Reading a nanobody interface on a YbjN domain

The surface this nanobody covers is made mostly of beta strands, with a few loops at their edges, and it mixes aromatic and aliphatic side chains with polar and charged ones. It belongs to our target, a YbjN domain-containing protein from Cytophagales. Every structure and binding effect here is a computational prediction, and none comes from an experiment.

The target sequence: MEVKNLKSYFEKVATDLEGNYTDFSDDTIIITLPVGDGRFHSVKGIIDEKKHGHMVVFTASVCRLHEYPNIDYKKLLEHNYDYGYAKITITDEDYLEVMAAIKYDLCTPEEMKFMIEEISHVADVLEKEITGQDNF

The starting nanobody: QVQLQESGGGLVQSGGSLRLSCAASRNLDDFFMMGWYRQAPGNQRELVASIFRGGGTNYVDSVKGRFTISRDIAENTVYLQMNSLNPEDTAVYYCKGDIVLRSGIADYWGKGTQVTVSS

Computed backbone of the complex, before any changes:
Amino acid sequence: MEVKNLKSYFEKVATDLEGNYTDFSDDTIIITLPVGDGRFHSVKGIIDEKKHGHMVVFTASVCRLHEYPNIDYKKLLEHNYDYGYAKITITDEDYLEVMAAIKYDLCTPEEMKFMIEEISHVADVLEKEITGQDNF
Amino acid sequence: QVQLQESGGGLVQSGGSLRLSCAASRNLDDFFMMGWYRQAPGNQRELVASIFRGGGTNYVDSVKGRFTISRDIAENTVYLQMNSLNPEDTAVYYCKGDIVLRSGIADYWGKGTQVTVSS
Repeated sequence: MEVKNLKSYFEKVATDLEGNYTDFSDDTIIITLPVGDGRFHSVKGIIDEKKHGHMVVFTASVCRLHEYPNIDYKKLLEHNYDYGYAKITITDEDYLEVMAAIKYDLCTPEEMKFMIEEISHVADVLEKEITGQDNF
Repeated sequence: QVQLQESGGGLVQSGGSLRLSCAASRNLDDFFMMGWYRQAPGNQRELVASIFRGGGTNYVDSVKGRFTISRDIAENTVYLQMNSLNPEDTAVYYCKGDIVLRSGIADYWGKGTQVTVSS
């Protein structure tokens, strides 16, 4: 029985948000969401059994770090104070990202929807500000 | 490194058709999603059509029924068949491909191809 239906939760959330669901691999899904004005943002979901126990992790990519050397990281860290789940971070893959995570056993469709909506919104705002030359 | 190269743009009369091609330097199955975007002068770049690795497609309302996105995995090429063109379709058309990274998702863009629809 239990695959825990987590992928069905992802698919339901994608439908509820009028997005597209891609079953990429056993532990990875992608939800591609409209974020207004013909724009879309992809959110990657990972079921992670190694780091910090059994987690569900969502990420939304903002931009390549090397393309925008003048990012004010202090201000981004200050913004993290204002979010419920979202955290703005950088990766060793040259990306500015917005991430959220929850324990696997606590990941309901409602929590999943809130996390995906929050990180996709934050990522869209940051992308517009950084790549559209709207400065912080 | 991923390279995307568009071709097939040009000048066409209203009501005409064009087929755009986007050749990828990698297997198309490496992308979870590929798509066509367009940008008219003075406007933001907007999605036109996308195709997902599983075969699902998505279209903006203004092209629905007129444009068809497709792919040829053997040729590593994504196509945009554009029918019933009108002057409002005039733009630079860009191919985009998205690849899953360990943490996030990387996007790659072509350089674009001009489509001009005369009245």

Residues are numbered sequentially along each chain, not by an antibody scheme. The binder's CDR1 and CDR2 lie over the target's Asn20, Phe24, Ile30 and Thr32, while CDR3 runs past the target's Lys44 and Ser61 and the stretch from Asp92 to Glu97. Each variant is built on the running best and compared with it, beginning with the starting nanobody.

Take S103Y, in CDR3. The binder's Ser103 makes backbone hydrogen bonds to the target's Lys44, Thr59 and Glu93, and also hydrogen bonds to Glu97. Does predicted binding go down with tyrosine here? Yes, it falls sharply, and the binder has no reliable placement on the target. A loop held this closely probably leaves too little room for a ring.

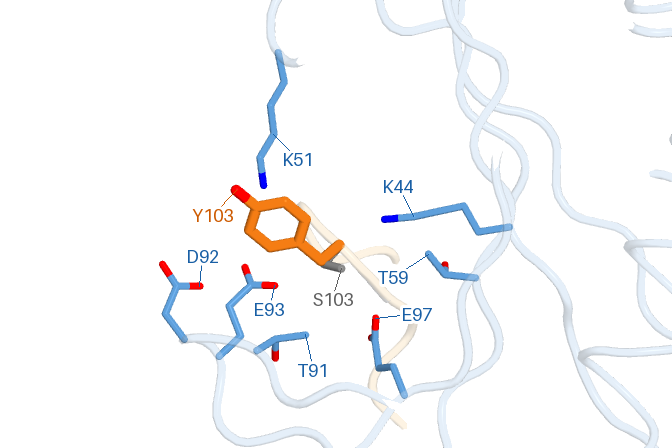
S103Y is shown with the old side chain in gray, the new one in orange and target residues in blue, including Lys44, Thr59, Glu93 and Glu97. In every panel, a dashed line is a polar contact in that particular model; a bond that most other predictions lack is treated as absent in the text.

The binder's Ala106, also in CDR3, rests against the target's Tyr95. What is your best estimate: does A106W strengthen, weaken or preserve binding? By this estimate it weakens it greatly, and no trustworthy bound arrangement emerges. Tryptophan beside tyrosine can be a good pairing, but the space that holds a methyl group here may not hold an indole.

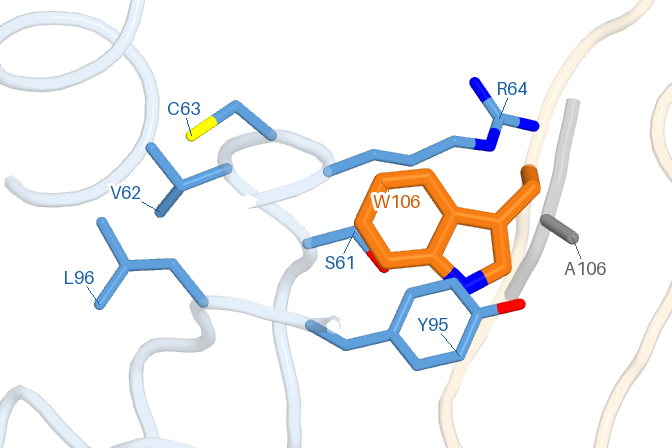
A106W is shown near the target's Ser61, Arg64 and Tyr95.

Tyr108, at the end of the binder's CDR3, only grazes the target's Arg64. Would Y108V give us a better binder? No, the prediction is a worse one. Valine keeps no consistent contact with the target. The binder's Ser103 gains a hydrogen bond to the target's Thr91 but loses its backbone bond to Lys44, and the binder's Leu101 and Arg102 lose contacts with Glu93. The tyrosine may therefore support the shape of the loop.

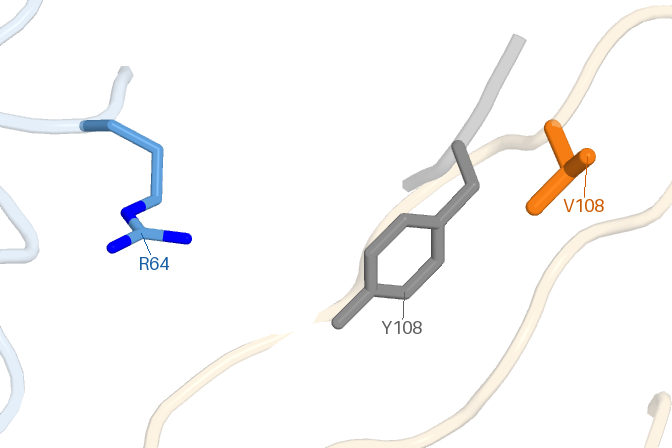
Y108V is shown with the target's Arg64.

In CDR2, the binder's Arg53 lies against the target's Phe24. What happens to binding in the R53K variant? It likely stays put. Lysine lies against the same ring, although the binder's Val100 loses touch with the target's Ile30. Either long, positively charged side chain seems able to cover the phenylalanine. With no gain, the running best keeps arginine.

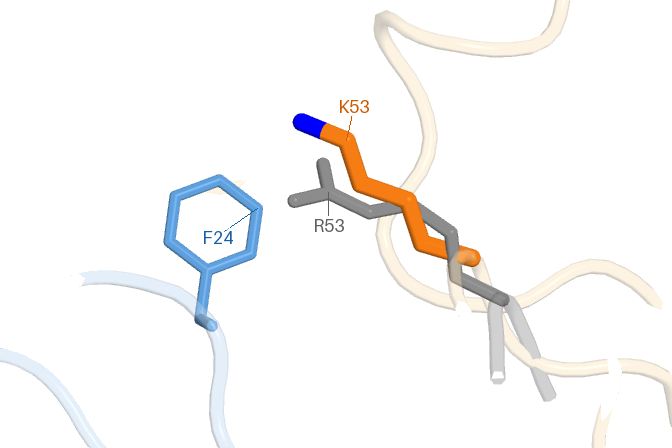
R53K is shown with the target's Phe24.

The binder's Gly104, in CDR3, makes a backbone hydrogen bond to the target's Glu97. With G104H, would the complex be more or less stable? Much less stable, by the prediction, and the binder's position becomes uncertain. Glycine takes up almost no room and allows backbone angles that other residues resist, and histidine may fail on either ground.

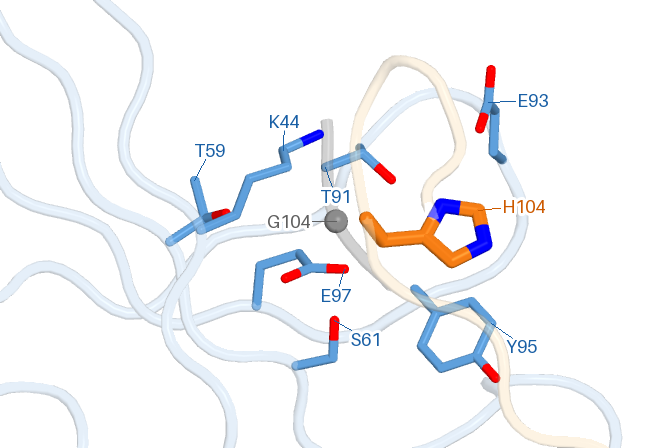
G104H is shown among the target's Lys44, Thr59, Tyr95 and Glu97.

Leu101 in the binder's CDR3 sits against the target's Glu93 and Tyr95, and its backbone hydrogen bonds to Lys44. After L101F, is binding expected to drop? Yes, steeply, with no dependable model of the complex. Both residues are hydrophobic, so the likely problem is shape: a broad, rigid ring may not fit where a branched chain does.

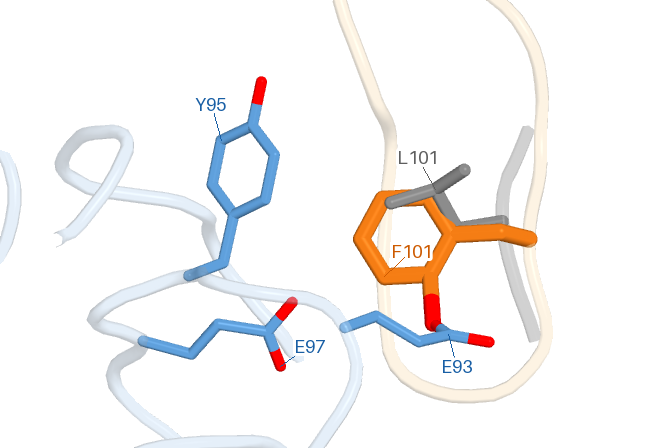
L101F is shown with the target's Glu93, Tyr95 and Glu97.

In CDR1, the binder's Phe32 covers the target's Phe24 and Ile30. Would you expect F32Y to strengthen, weaken or preserve binding? It weakens it, by this estimate. Tyrosine keeps that packing and even adds hydrogen bonds to the target's Thr32 and Ser42, so the contacts do not explain the loss. Perhaps taking the hydroxyl out of water costs more than those bonds return.

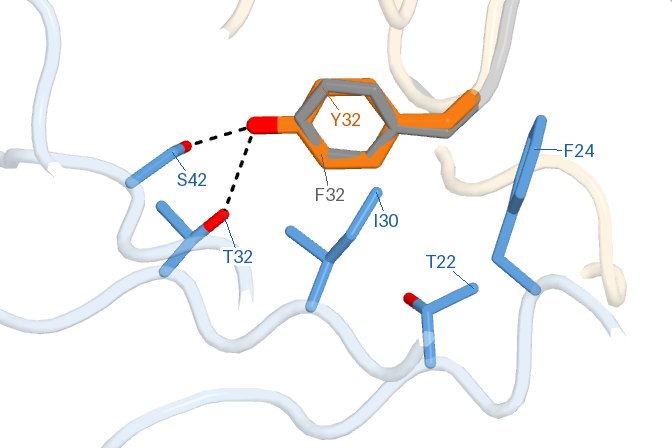
F32Y is shown with the target's Phe24, Ile30, Thr32 and Ser42.

Return to the binder's Gly104 and its backbone bond to the target's Glu97. Would G104Y make a better binder? No, a far worse one is predicted, and it finds no convincing seat on the target. Histidine and tyrosine both point to a need for glycine's small size or flexibility, though two bulky substitutes cannot tell us which.

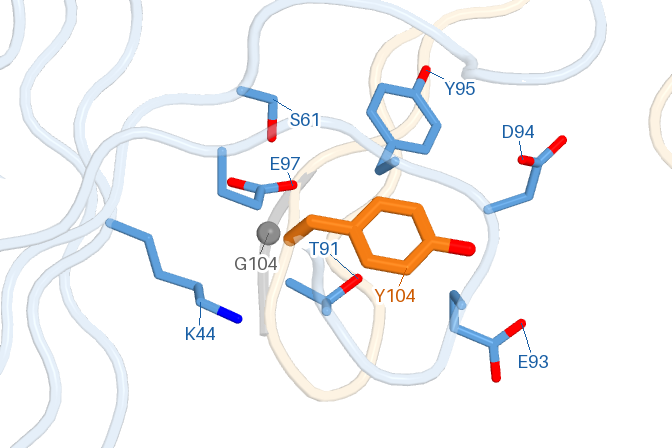
G104Y is shown among the target's Lys44, Glu93, Tyr95 and Glu97.

The binder's Arg102, in CDR3, forms a salt bridge with the target's Asp92 and backbone hydrogen bonds with Lys44 and Glu93. What does R102S do to binding? Binding likely goes down, and the way the binder sits is left in doubt. Serine is short and neutral, so it presumably cannot replace a long positive side chain next to this acidic loop.

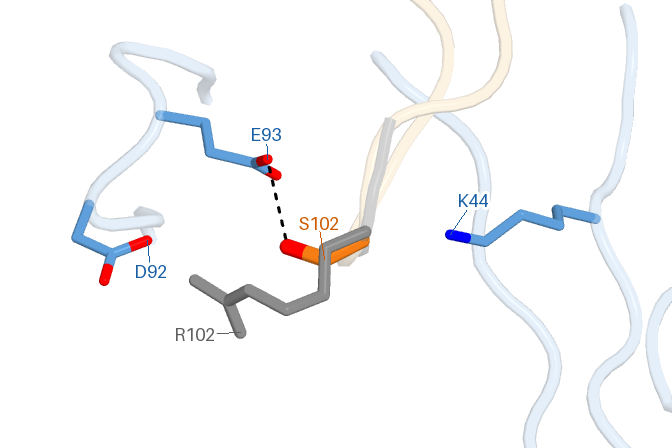
R102S is shown with the target's Lys44, Asp92 and Glu93.

Asp107 in the binder's CDR3 holds the target's Arg64 through a salt bridge and a backbone hydrogen bond. If D107S went in, would the complex be more or less stable? Less stable, in the computation, with no well-defined bound position. Serine gives up the charge pairing and is probably too small to offer anything in exchange.

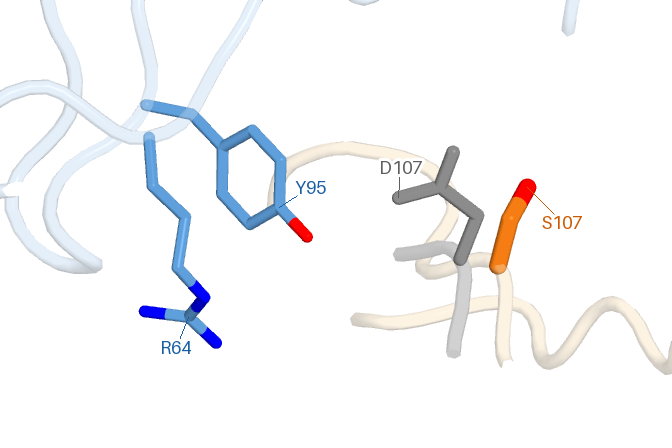
D107S is shown with the target's Arg64 and Tyr95.

Stay with the binder's Asp107, paired with the target's Arg64. Does predicted binding go down after D107W? No, it goes up instead. The salt bridge is gone, but the backbone bond to Arg64 survives, and tryptophan spreads over the target's Ser61, Val62 and Cys63. The binder's Ser103 now also packs against the target's Thr91, and its Tyr108 against Arg64. Broad packing appears to be worth more here than an exposed charge pair. D107W joins the running best.

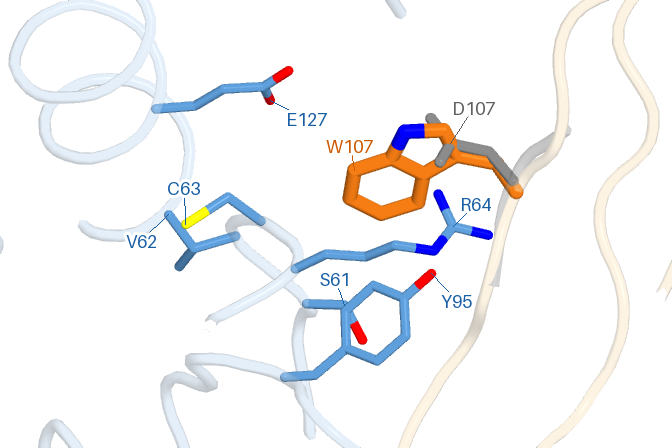
D107W is shown with the target's Ser61, Val62, Cys63 and Arg64.

Lys96, at the base of the binder's CDR3, leans on the target's Phe136. What is your estimate for K96Q: stronger, weaker or unchanged binding? Much weaker, by this estimate. Glutamine makes no lasting contact with the target. Lysine's long chain and positive charge both suit an aromatic ring, and Phe136 ends the target sequence shown, so its terminal carboxylate might attract the lysine too.

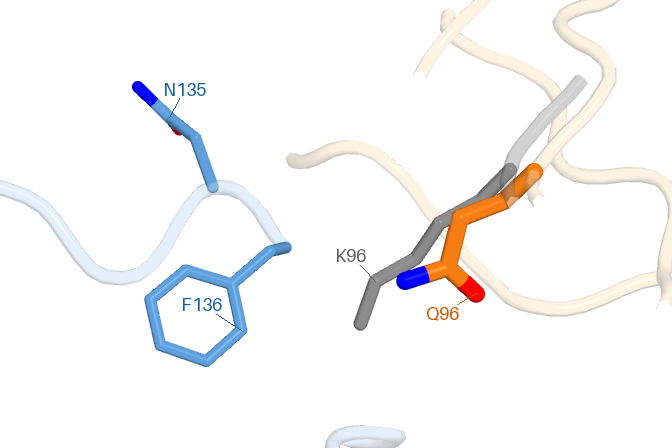
K96Q is shown with the target's Asn135 and Phe136.

Nearby in CDR3, the binder's Asp98 just brushes the target's Ser42. Would D98N give a better binder than we have now? No, the model expects a worse one. Asparagine has no persistent target contact, and the binder's Tyr108 stops packing against the target's Arg64. So faint an original contact hardly explains the loss, and the negative charge may instead help organize the loop.

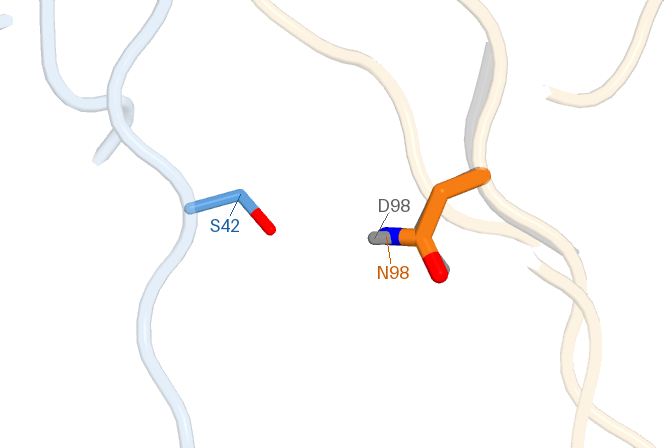
D98N is shown with the target's Ser42.

With Trp107 in place, the binder's Phe32 touches the target's Ser42 as well as Phe24 and Ile30. What happens to binding with F32Y in this setting? It likely goes down. Tyrosine still covers Phe24 and Ile30 and hydrogen bonds to Ser42, while the binder's Ser103 loses its packing on the target's Thr91. In both settings a new hydrogen bond accompanies a poorer prediction, which suggests that this spot prefers a wholly nonpolar ring.

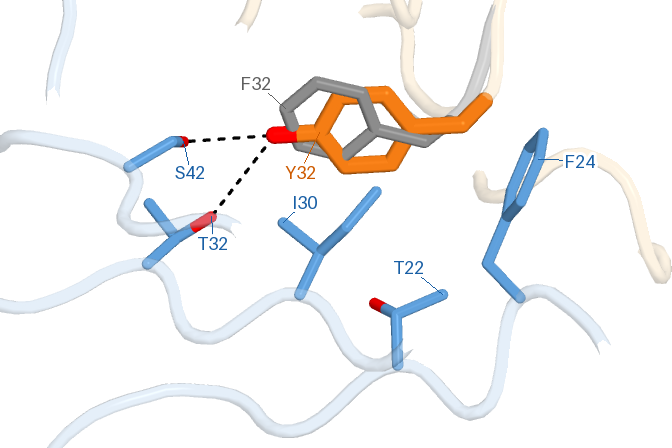
F32Y is shown with the target's Thr22, Phe24, Ile30, Thr32 and Ser42.

Go back to the binder's Leu101, set against the target's Glu93 and Tyr95 with its backbone bonded to Lys44. Would L101I leave the complex more or less stable? More stable, according to the prediction. Isoleucine keeps the same partners, and the binder's Tyr108 loses its packing on the target's Arg64, so the contacts offer no clear reason. Branching nearer the backbone may steady the loop without the bulk of phenylalanine. L101I is carried forward alongside D107W.

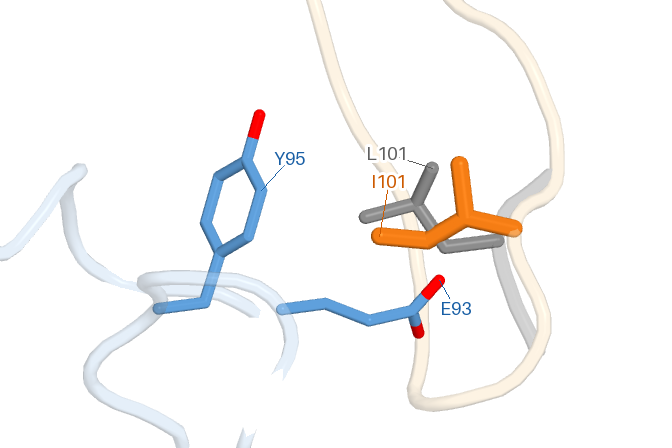
L101I is shown with the target's Glu93 and Tyr95.

Ile105 in the binder's CDR3 nestles against the target's Ile30, Ser42 and Lys44, with a backbone hydrogen bond to Ser61. Is binding predicted to fall after I105L? No, it rises. Leucine keeps those contacts and also reaches the target's Val43, although the binder's Ser103 loses its hydrogen bond to the target's Glu97. Branching farther from the backbone probably fills this hollow better, the opposite of the preference at binder position 101. The running best takes on I105L.

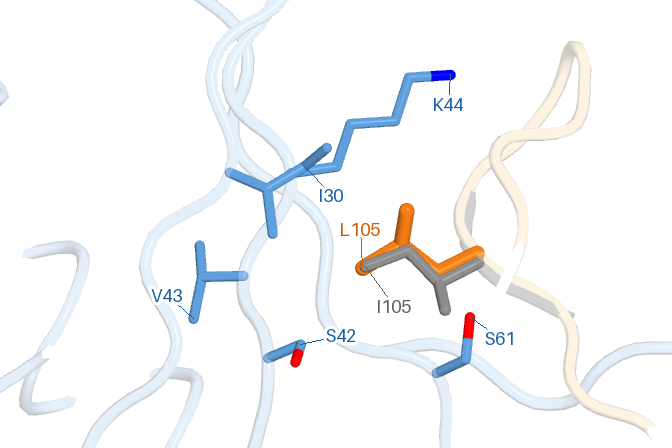
I105L is shown with the target's Ile30, Ser42, Val43, Lys44 and Ser61.

Consider again the binder's Ala106, resting on the target's Tyr95. Do you estimate that A106V strengthens, weakens or preserves binding? By this estimate it weakens it. Valine still touches Tyr95, but the binder's Val100 comes away from the target's Ile30 and Lys44, and its Arg102 loses the backbone bond to Glu93. Taken with the tryptophan result, this suggests that extra bulk here pushes the loop out of place.

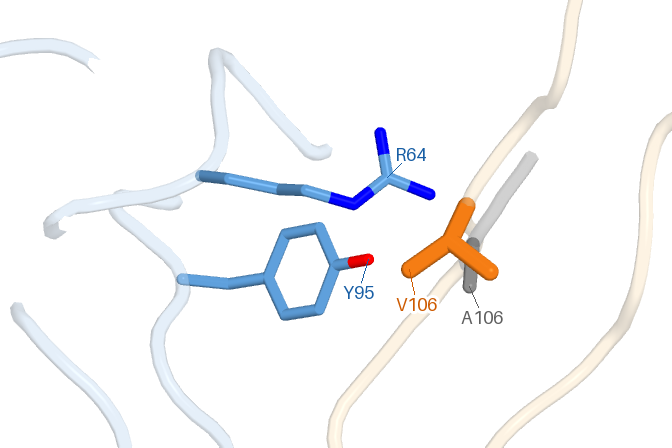
A106V is shown with the target's Arg64 and Tyr95.

The best design overall carries L101I/I105L/D107W. It is predicted to bind far better than the starting nanobody, and its interface is modelled with confidence.

Its sequence: QVQLQESGGGLVQSGGSLRLSCAASRNLDDFFMMGWYRQAPGNQRELVASIFRGGGTNYVDSVKGRFTISRDIAENTVYLQMNSLNPEDTAVYYCKGDIVIRSGLAWYWGKGTQVTVSS

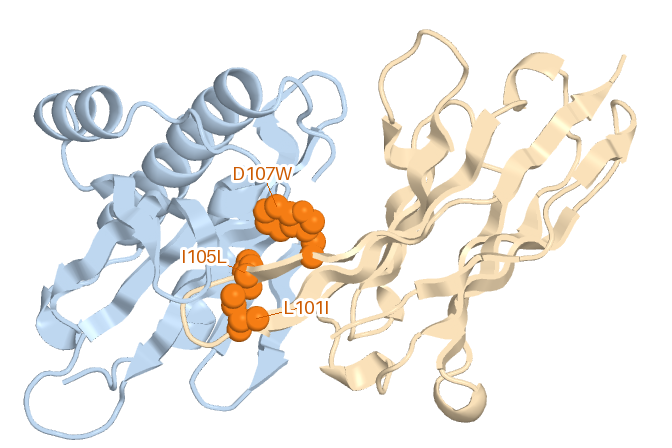
The whole final complex is shown with the target in pale blue, the binder in pale orange and the side chains changed by L101I/I105L/D107W as orange spheres.

So what does this target want from a binder? The predictions favor a closely fitted CDR3 whose backbone hydrogen bonds to the target's Lys44, Ser61, Arg64 and Glu93. Along that loop they favor isoleucine at binder position 101 against the target's Glu93 and Tyr95, leucine at 105 against Ile30 and Ser42 through Lys44, and tryptophan at 107 over Ser61 through Cys63, Tyr95 and Phe136. They also favor positive side chains on the binder, with Arg102 facing the target's acidic Asp92 and Glu93, and Lys96 at the target's Phe136.

Over the target's Phe24 and Ile30, the predictions prefer phenylalanine at binder position 32, and they accept arginine or lysine at 53. The binder's Met33, Leu47, Phe52 and Val100 add hydrophobic packing, though their importance is untested.

The predictions argue against bulkier replacements for the binder's Ser103, Gly104 and Ala106, a ring at 101, a hydroxyl on the ring at 32, and serine at 102 or 107. They also favor keeping the binder's Asp98 and Tyr108, which touch the target very little but may hold the loop in the shape this surface needs.